Scientist: The target is a CheW-like domain-containing protein from Nitrosomonas, possibly just one domain of it, and the binder is a nanobody.

Target sequence: MYAGWGYSLVLTAQSGQNIQKTSSTIPVLGITVNEERWLIPMRDIKEILLVPSITPVFLTQPWFLGVVNIRGIIYGVSDLNAYLNKEPVNINVKTRIFLLASYLGTGYALLAENMLGIRDLTEFTLQSDSKDQQPVVAAQYQDRQNRYWRMLNLPALMQLDSFLDVSR

Starting design: QVQLQESGGGLVQAGGSLRLSCAASGRINSNYIFAWFRQTPGKEREFVAAIGLRVGTTLYADSVKGRLTISRGNAKNTVSLQMNVLKPDDTAVYYCAAEDAHGAGDFDYWGQGTQVTVSS

In silico complex, binder last:
């Protein structure tokens, strides 16, 4: 189902330049989930926003915070920490919501605990012997300071009835 | 590479209103978030309100909800803070701050501040 993408895909640089042969970046967003480090491929993210006013929806799971209207599209906002049975995110000016890319499904957004900024996945080393068996973990990586990171598997998350069915 | 200039501060009586403005220059794009913070001497800087430039989403500190309104200004790369029903406790230096929404939330750019004084 979900294959790992443990290393960079080399994108062809523009023709006519000295470096066109080996230019690549794979942008990923660093976040925390219950103080653990996670990565999200930027291709899975449509947009990152300040947390707007969220309209709660009656008879939904506690981790489903409600809905927001962004430029005419209704997004359901889910607290990733709470969904994973961790402490709910405290919303403040540093908190962000992430609108998921359209290929994953229209109208889905996540709230993440803390932002750690955009990183280049080519600076990470894939951990090919990872024992993490959670379906929402695509792969594990180690950064240059030997810290461990999990790659969030959004395609897999979007296949889980436990996530898609927000009713209580 | 981004400079912020606040304006609109001053002295006002309790119950009055002021409109603060923050103009940004330099390399600004629509991913930027602008925020107002305030600080009184001897106290920590306090978040007041924030707005994203692209969508116009807003966030307010609980202490100011219903009285202060942040909005995108009429001029490009300008934000405003409309301050109504001002109280002496609103007396502070008000700072405009900005960052790209993709950042770590530590706001990279700050203005010099504008004094707001609310007399009783």
């Amino acid at each position: 189902m979900y294959a790992g993408w443990g290393y960079s895909l080399v994108l062809t640089a523009q023709s006519g330049q000295n470096i066109q042969k080996t230019s690549s970046t794979i942008p990923v967003l660093g976040i925390t989930v219950n103080e653990e480090r996670w990565l999200i491929p930027m291709r899975d993210i449509k947009e990152i926003l300040l947390v707007p006013s969220i309209t709660p929806v009656f008879l939904t799971q506690p981790w489903f915070l409600g809905v927001v209207n962004i430029r005419g599209i209704i997004y359901g906002v889910s607290d990733l920490n709470a969904y994973l049975n961790k402490e709910p995110v405290n919303i403040n000016v540093k908190t962000r919501i992430f609108l998921l890319a359209s290929y994953l499904g229209t109208g889905y957004a996540l709230l993440a605990e803390n932002m750690l900024g955009i990183r280049d996945l080519t600076e990470f080393t894939l951990q090919s012997d990872s024992k993490d068996q959670q379906p929402v973990v695509a792969a594990q990586y180690q950064d240059r300071q030997n810290r461990y990171w999990r790659m969030l598997n959004l395609p897999a998350l979007m296949q889980l009835d436990s996530f898609l069915d927000v009713s209580r | 590479q981004v400079q912020l200039q606040e304006s609109g501060g001053g002295l006002v009586q309790a119950g009055g209103s002021l409109r603060l403005s923050c103009a940004a220059s330099g390399r600004i794009n629509s991913n930027y978030i602008f925020a107002w913070f305030r600080q009184t001497p001897g106290k920590e800087r306090e978040f007041v309100a924030a707005i994203g430039l692209r969508v116009g989403t807003t966030l307010y500190a609980d202490s100011v909800k219903g009285r202060l309104t942040i909005s995108r200004g009429n001029a490009k790369n300008t934000v405003s803070l409309q301050m109504n029903v001002l109280k002496p406790d609103d007396t502070a230096v008000y700072y405009c701050a900005a960052e790209d929404a993709h950042g770590a939330g530590d706001f990279d750019y700050w203005g010099q501040g504008t004094q707001v004084t609310v007399s009783s």

How does the nanobody sit?

Colleague: The structures, and every gain, loss or tie, are computational estimates rather than measurements. Numbering runs sequentially along each chain, not by an antibody scheme.

CDR2 lies along the target's Glu47 to Pro52, while Ile33 in CDR1 touches target Leu50 and Arg96. In CDR3, His102 rests on target Ile48 and Ile118, and Glu99 and Asp106 form salt bridges with target Arg96 and Lys94, respectively. The binder's Phe47, Leu59 and Phe107 gather around target Val93.

Scientist: Taking the best design so far as the parent each time, does G52H in CDR2 improve predicted binding?

Colleague: No, it declines sharply. The binder's Gly52 only grazes target Leu50, and with histidine there is no reliable pose. There may be too little room for a ring.

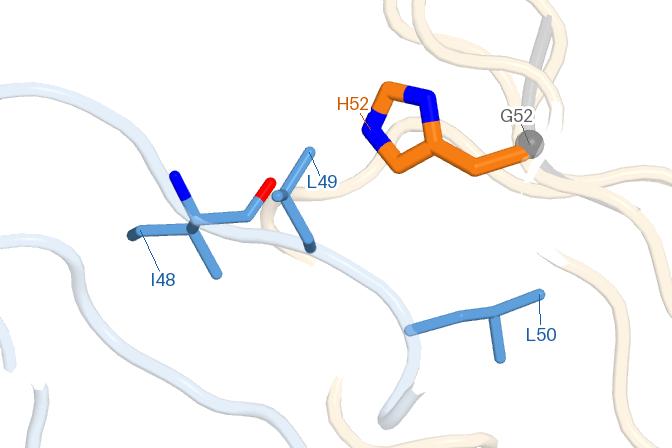
G52H overlaid on the parent's pose near target Ile48, Leu49 and Leu50, with the old side chain gray, the new one orange and target residues blue. Here and below, any dashes link polar atoms that lie close in one sampled model; the text counts only contacts that most of the models share.

Scientist: Would you expect G52L to loosen the hold?

Colleague: Yes, the predicted hold loosens. Leucine adds packing against target Leu49 and Leu50, but both larger residues lose to glycine, suggesting that this spot needs a small residue or glycine's backbone freedom.

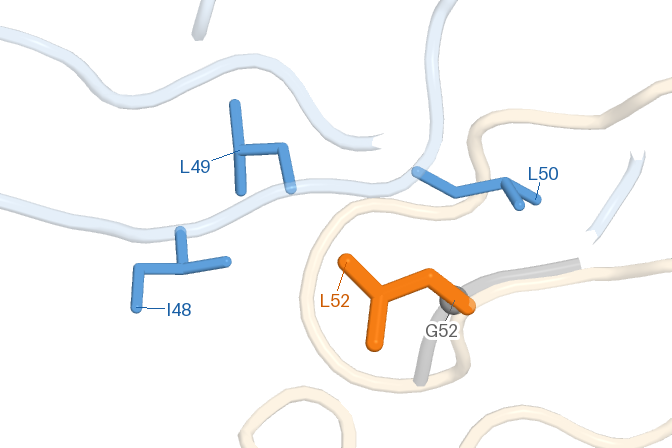
G52L beside target Ile48, Leu49 and Leu50.

Scientist: With H102Y in CDR3, would the binder hold on more firmly?

Colleague: Yes, more firmly in the prediction. Tyrosine keeps histidine's contacts with target Ile48 and Ile118, reaches Met42 on a helix, and hydrogen-bonds to the Ile48 backbone. A larger ring with a hydroxyl seems suited to this hydrophobic patch with its available backbone partner. This mutant becomes the parent.

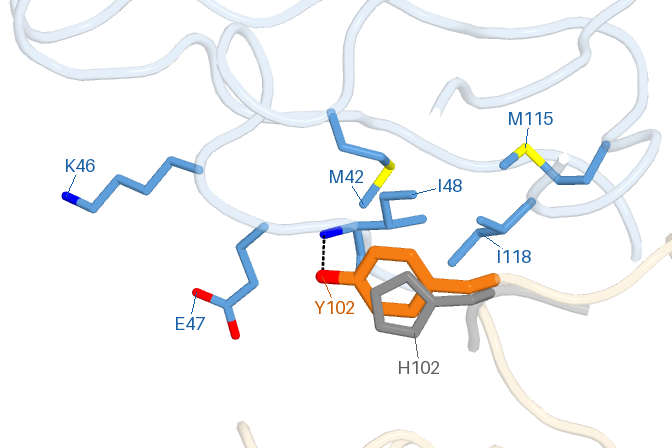
H102Y among target Met42, Ile48 and Ile118.

Scientist: Is it true that G105S leaves binding unaffected?

Colleague: No, predicted binding drops. Gly105 in CDR3 barely reaches target Lys94 and Met115, whereas serine packs against both and hydrogen-bonds to their backbones. However, the binder's Ala101 loses its backbone hydrogen bond to target Arg96, so the new bonds may come at the cost of the loop's fit.

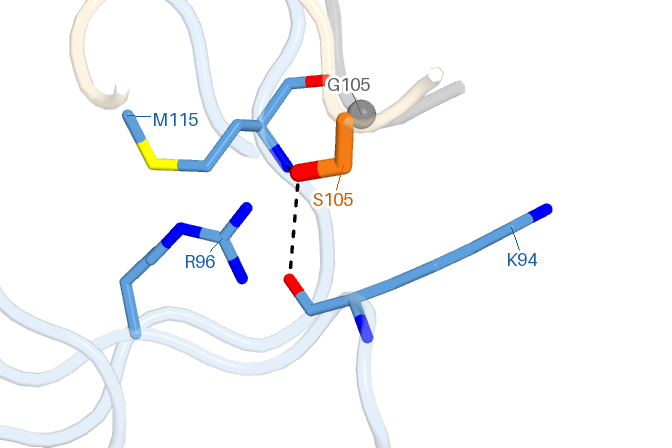
G105S with target Lys94, Arg96 and Met115.

Scientist: Does Y102D improve on the parent?

Colleague: No, computed binding falls steeply. Aspartate keeps only target Ile118, losing Met42, Ile48 and the hydrogen bond, and the pose shifts. A short, charged side chain is probably a poor cover for this greasy surface.

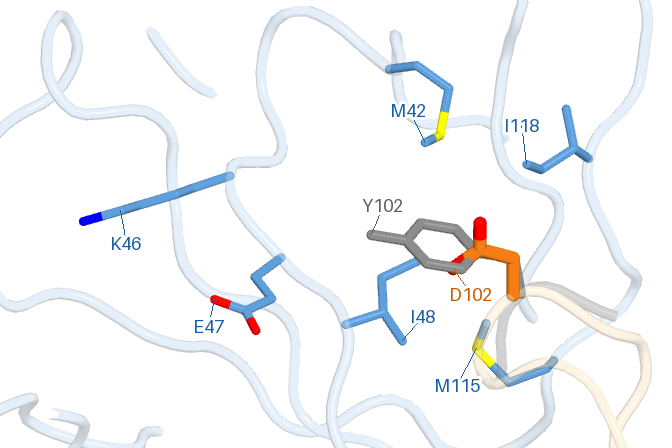
Y102D near target Met42, Ile48 and Ile118.

Scientist: Would you expect T57W to weaken the grip?

Colleague: Yes, the modelled grip is far weaker. Thr57 in CDR2 rests on target Pro52, and tryptophan adds Leu49, Val68 and Ile70. Those contacts look favorable and don't explain the loss, though the bulky ring may be hard to accommodate.

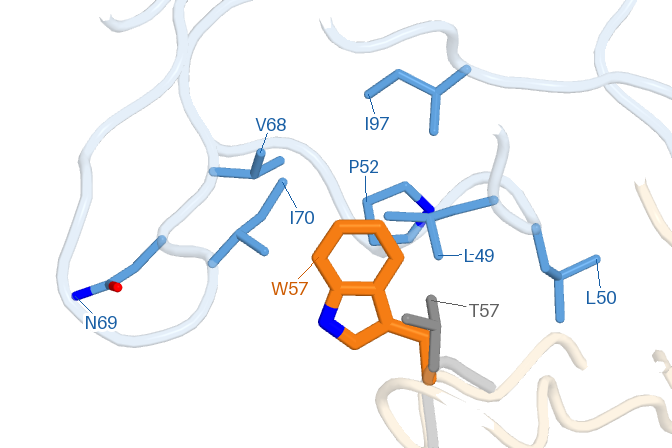
T57W with target Leu49, Pro52, Val68 and Ile70.

Scientist: Would Y102M give a firmer hold?

Colleague: No, it is predicted to be less firm. Methionine touches the same target residues as tyrosine, Met42, Ile48 and Ile118, but lacks the hydrogen bond to Ile48. That points to the bond, the rigid ring, or both as tyrosine's advantage.

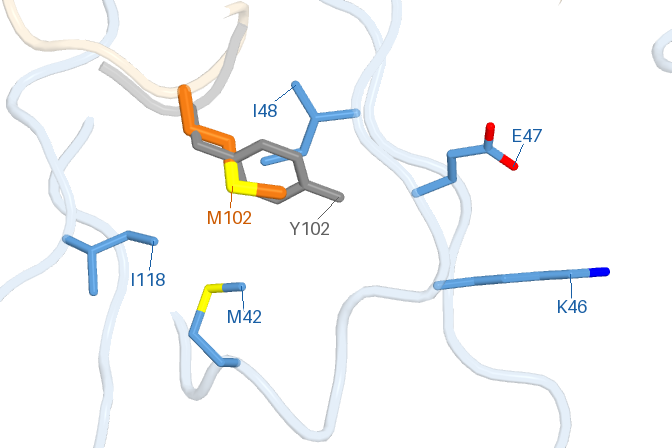
Y102M against target Met42, Ile48 and Ile118.

Scientist: Does I33R leave binding as it is?

Colleague: No, predicted binding drops heavily. Ile33 in CDR1 packs against target Leu50 and Arg96, while the arginine mutant has no trustworthy pose. Putting a positive charge beside a leucine and another arginine is a plausible cause.

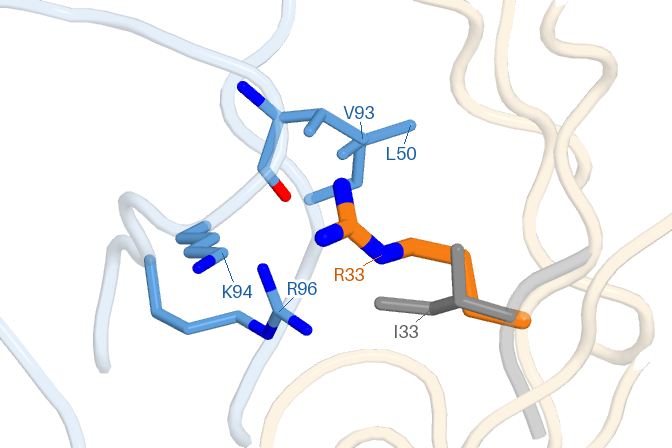
I33R overlaid on the parent's pose near target Leu50 and Arg96.

Scientist: Is binding improved with R54K?

Colleague: No, the prediction is on a par. Arg54 in CDR2 forms a salt bridge with target Glu47, and lysine keeps that bridge and packs against the same residue. Either positive side chain appears to serve, and the parent keeps arginine.

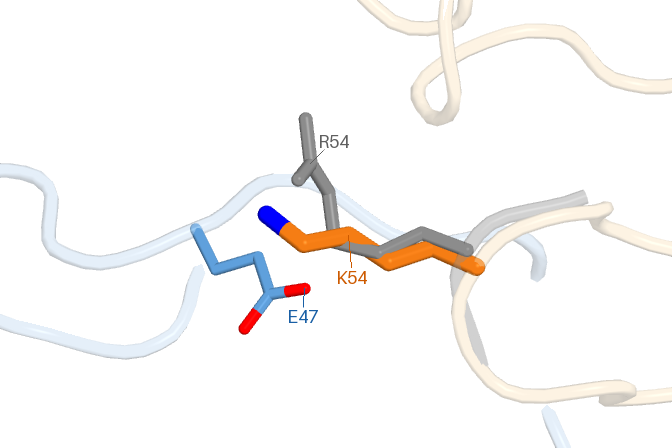
R54K next to target Glu47.

Scientist: Would you expect A101Y to loosen the hold?

Colleague: Yes, the computed hold loosens greatly. Position 101 in CDR3 keeps its backbone hydrogen bond to target Arg96, and the new ring packs on target Ile48 and Leu49. The binder's Tyr102 even gains a backbone bond to target Gly117. These contacts don't account for the decline.

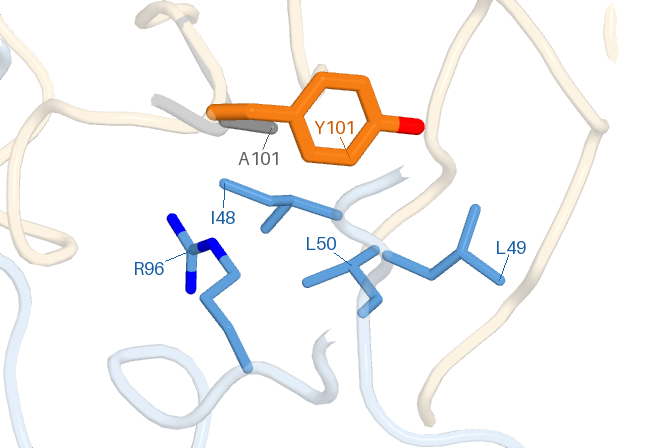
A101Y with target Ile48, Leu49 and Arg96.

Scientist: Had A50M been chosen, would the binder hold more firmly?

Colleague: No, far less firmly by prediction. Ala50 in CDR2 sits against target Leu50, and methionine leaves no dependable pose. Both are nonpolar, so size is the likelier problem.

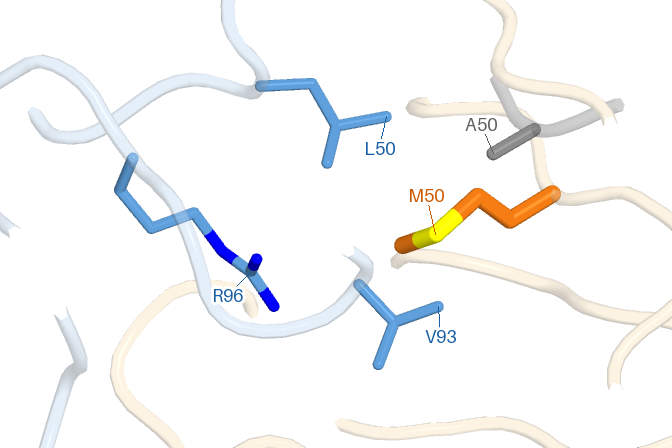
A50M near target Leu50, Val93 and Arg96.

Scientist: Is it true that I51F makes no difference?

Colleague: No, predicted binding rises. Isoleucine and phenylalanine at this CDR2 position both just brush target Leu50, but the binder's Arg54 gains packing on target Leu49. The benefit may be indirect, through how the loop is seated. This mutant is the new parent, carrying Tyr102 along.

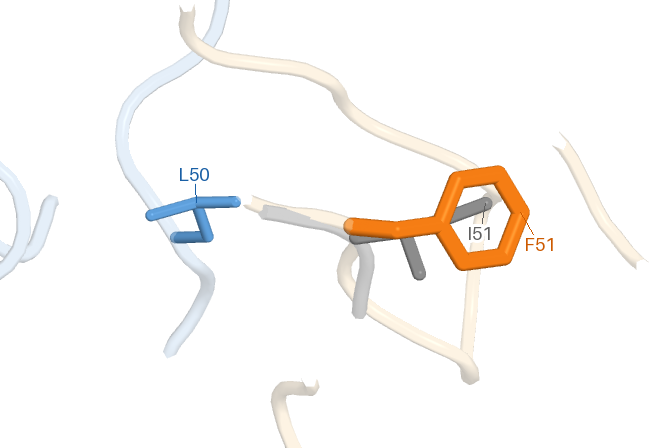
I51F near target Leu50.

Scientist: Does E99A improve binding?

Colleague: No, modelled binding declines drastically. Alanine cannot make the salt bridge that Glu99 in CDR3 forms with target Arg96, and no convincing pose emerges. That charge pair probably anchors the loop.

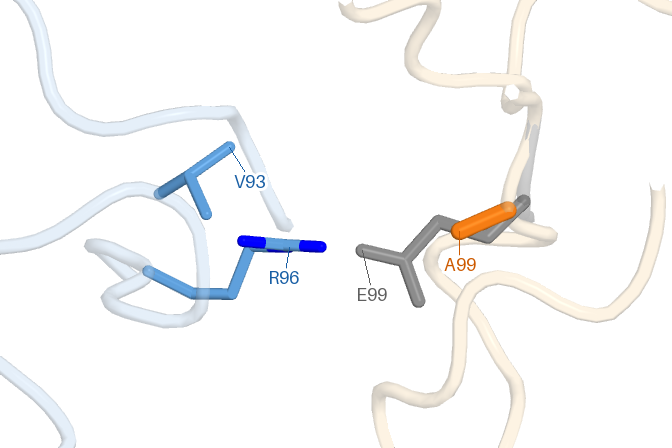
E99A overlaid on the parent's pose near target Val93 and Arg96.

Scientist: Would you expect F51Y to relax the grip?

Colleague: No, the predicted grip is essentially unchanged. Tyrosine, like phenylalanine, hardly touches target Leu50, so the hydroxyl seems to add little. The parent keeps Phe51.

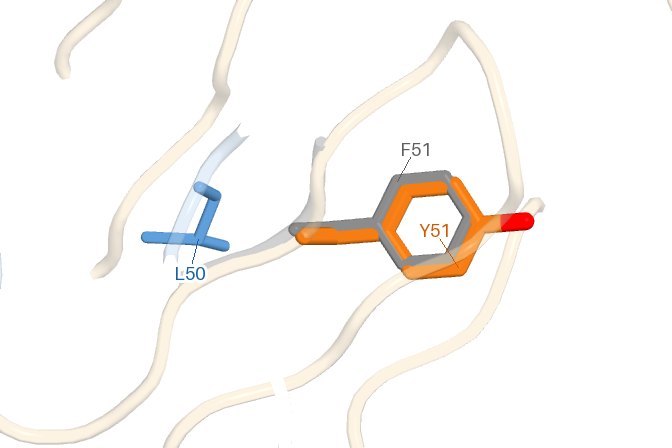
F51Y near target Leu50.

Scientist: Would A104E make the hold firmer?

Colleague: No, it is predicted to be about as firm as before. Ala104 in CDR3 skims target Met115, Leu116 and Gly117, while glutamate packs on Leu116 and forms a salt bridge with target Arg119. The cost of stripping water from the charges may cancel the gain. Alanine stays.

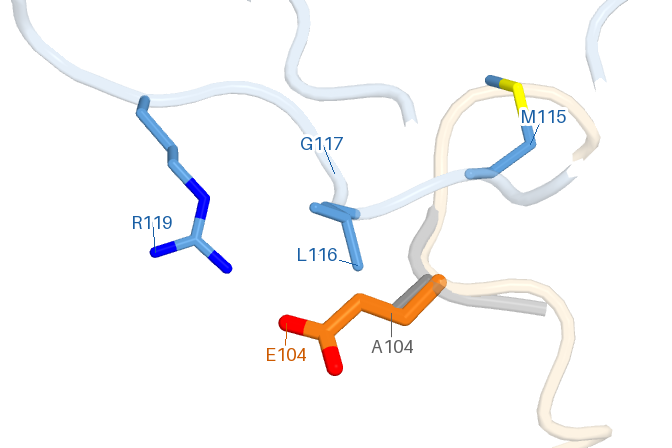
A104E with target Met115, Leu116, Gly117 and Arg119.

Scientist: Is it true that Y102H leaves binding unaffected?

Colleague: No, predicted binding drops. Histidine keeps target Ile48 and Ile118 but gives up Met42 and the hydrogen bond, and the binder's Arg54 loses its packing on target Glu47. Tyrosine's advantage thus persists with Phe51 present.

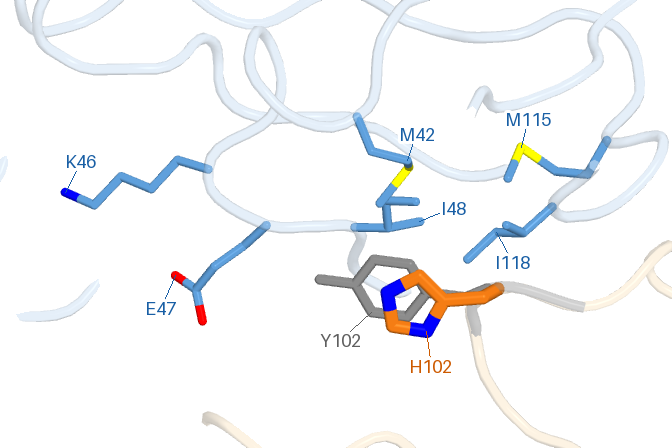
Y102H among target Met42, Ile48 and Ile118.

Scientist: Which design is best overall?

Colleague: The one carrying H102Y and I51F. It has a confidently modelled interface and is predicted to bind far better than the start.

Final design: QVQLQESGGGLVQAGGSLRLSCAASGRINSNYIFAWFRQTPGKEREFVAAFGLRVGTTLYADSVKGRLTISRGNAKNTVSLQMNVLKPDDTAVYYCAAEDAYGAGDFDYWGQGTQVTVSS

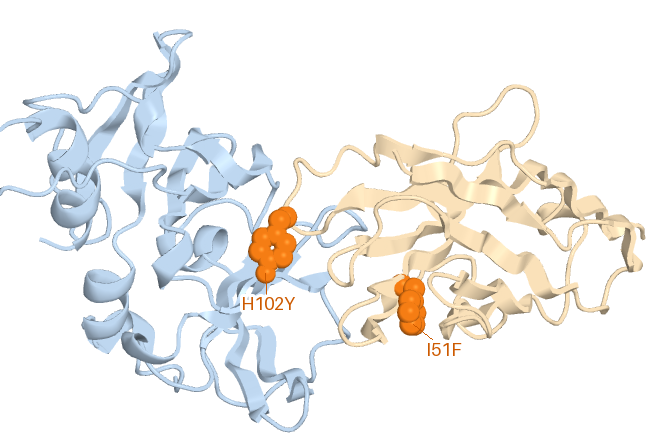
The whole final complex, with the target pale blue, the binder pale orange and the side chains that differ from the start as orange spheres.

Scientist: So what does this target want from a binder?

Colleague: The predictions favor tyrosine at binder position 102, covering target Met42, Ile48 and Ile118 and bonding to the Ile48 backbone. They favor Glu99 paired with target Arg96, and nonpolar Ile33 against target Leu50. Binder position 54 takes arginine or lysine opposite target Glu47, and position 51 prefers an aromatic ring despite little direct contact. The binder's Phe47, Leu59 and Phe107 remain on target Val93, though no substitution tests them.

The predictions disfavor extra bulk at the binder's Ala50, Gly52, Thr57, Ala101 and Gly105, a positive charge at 33, a negative one at 102, and loss of the acid at 99. Several mutants gain contacts yet fare worse, so added contacts alone are a poor guide here.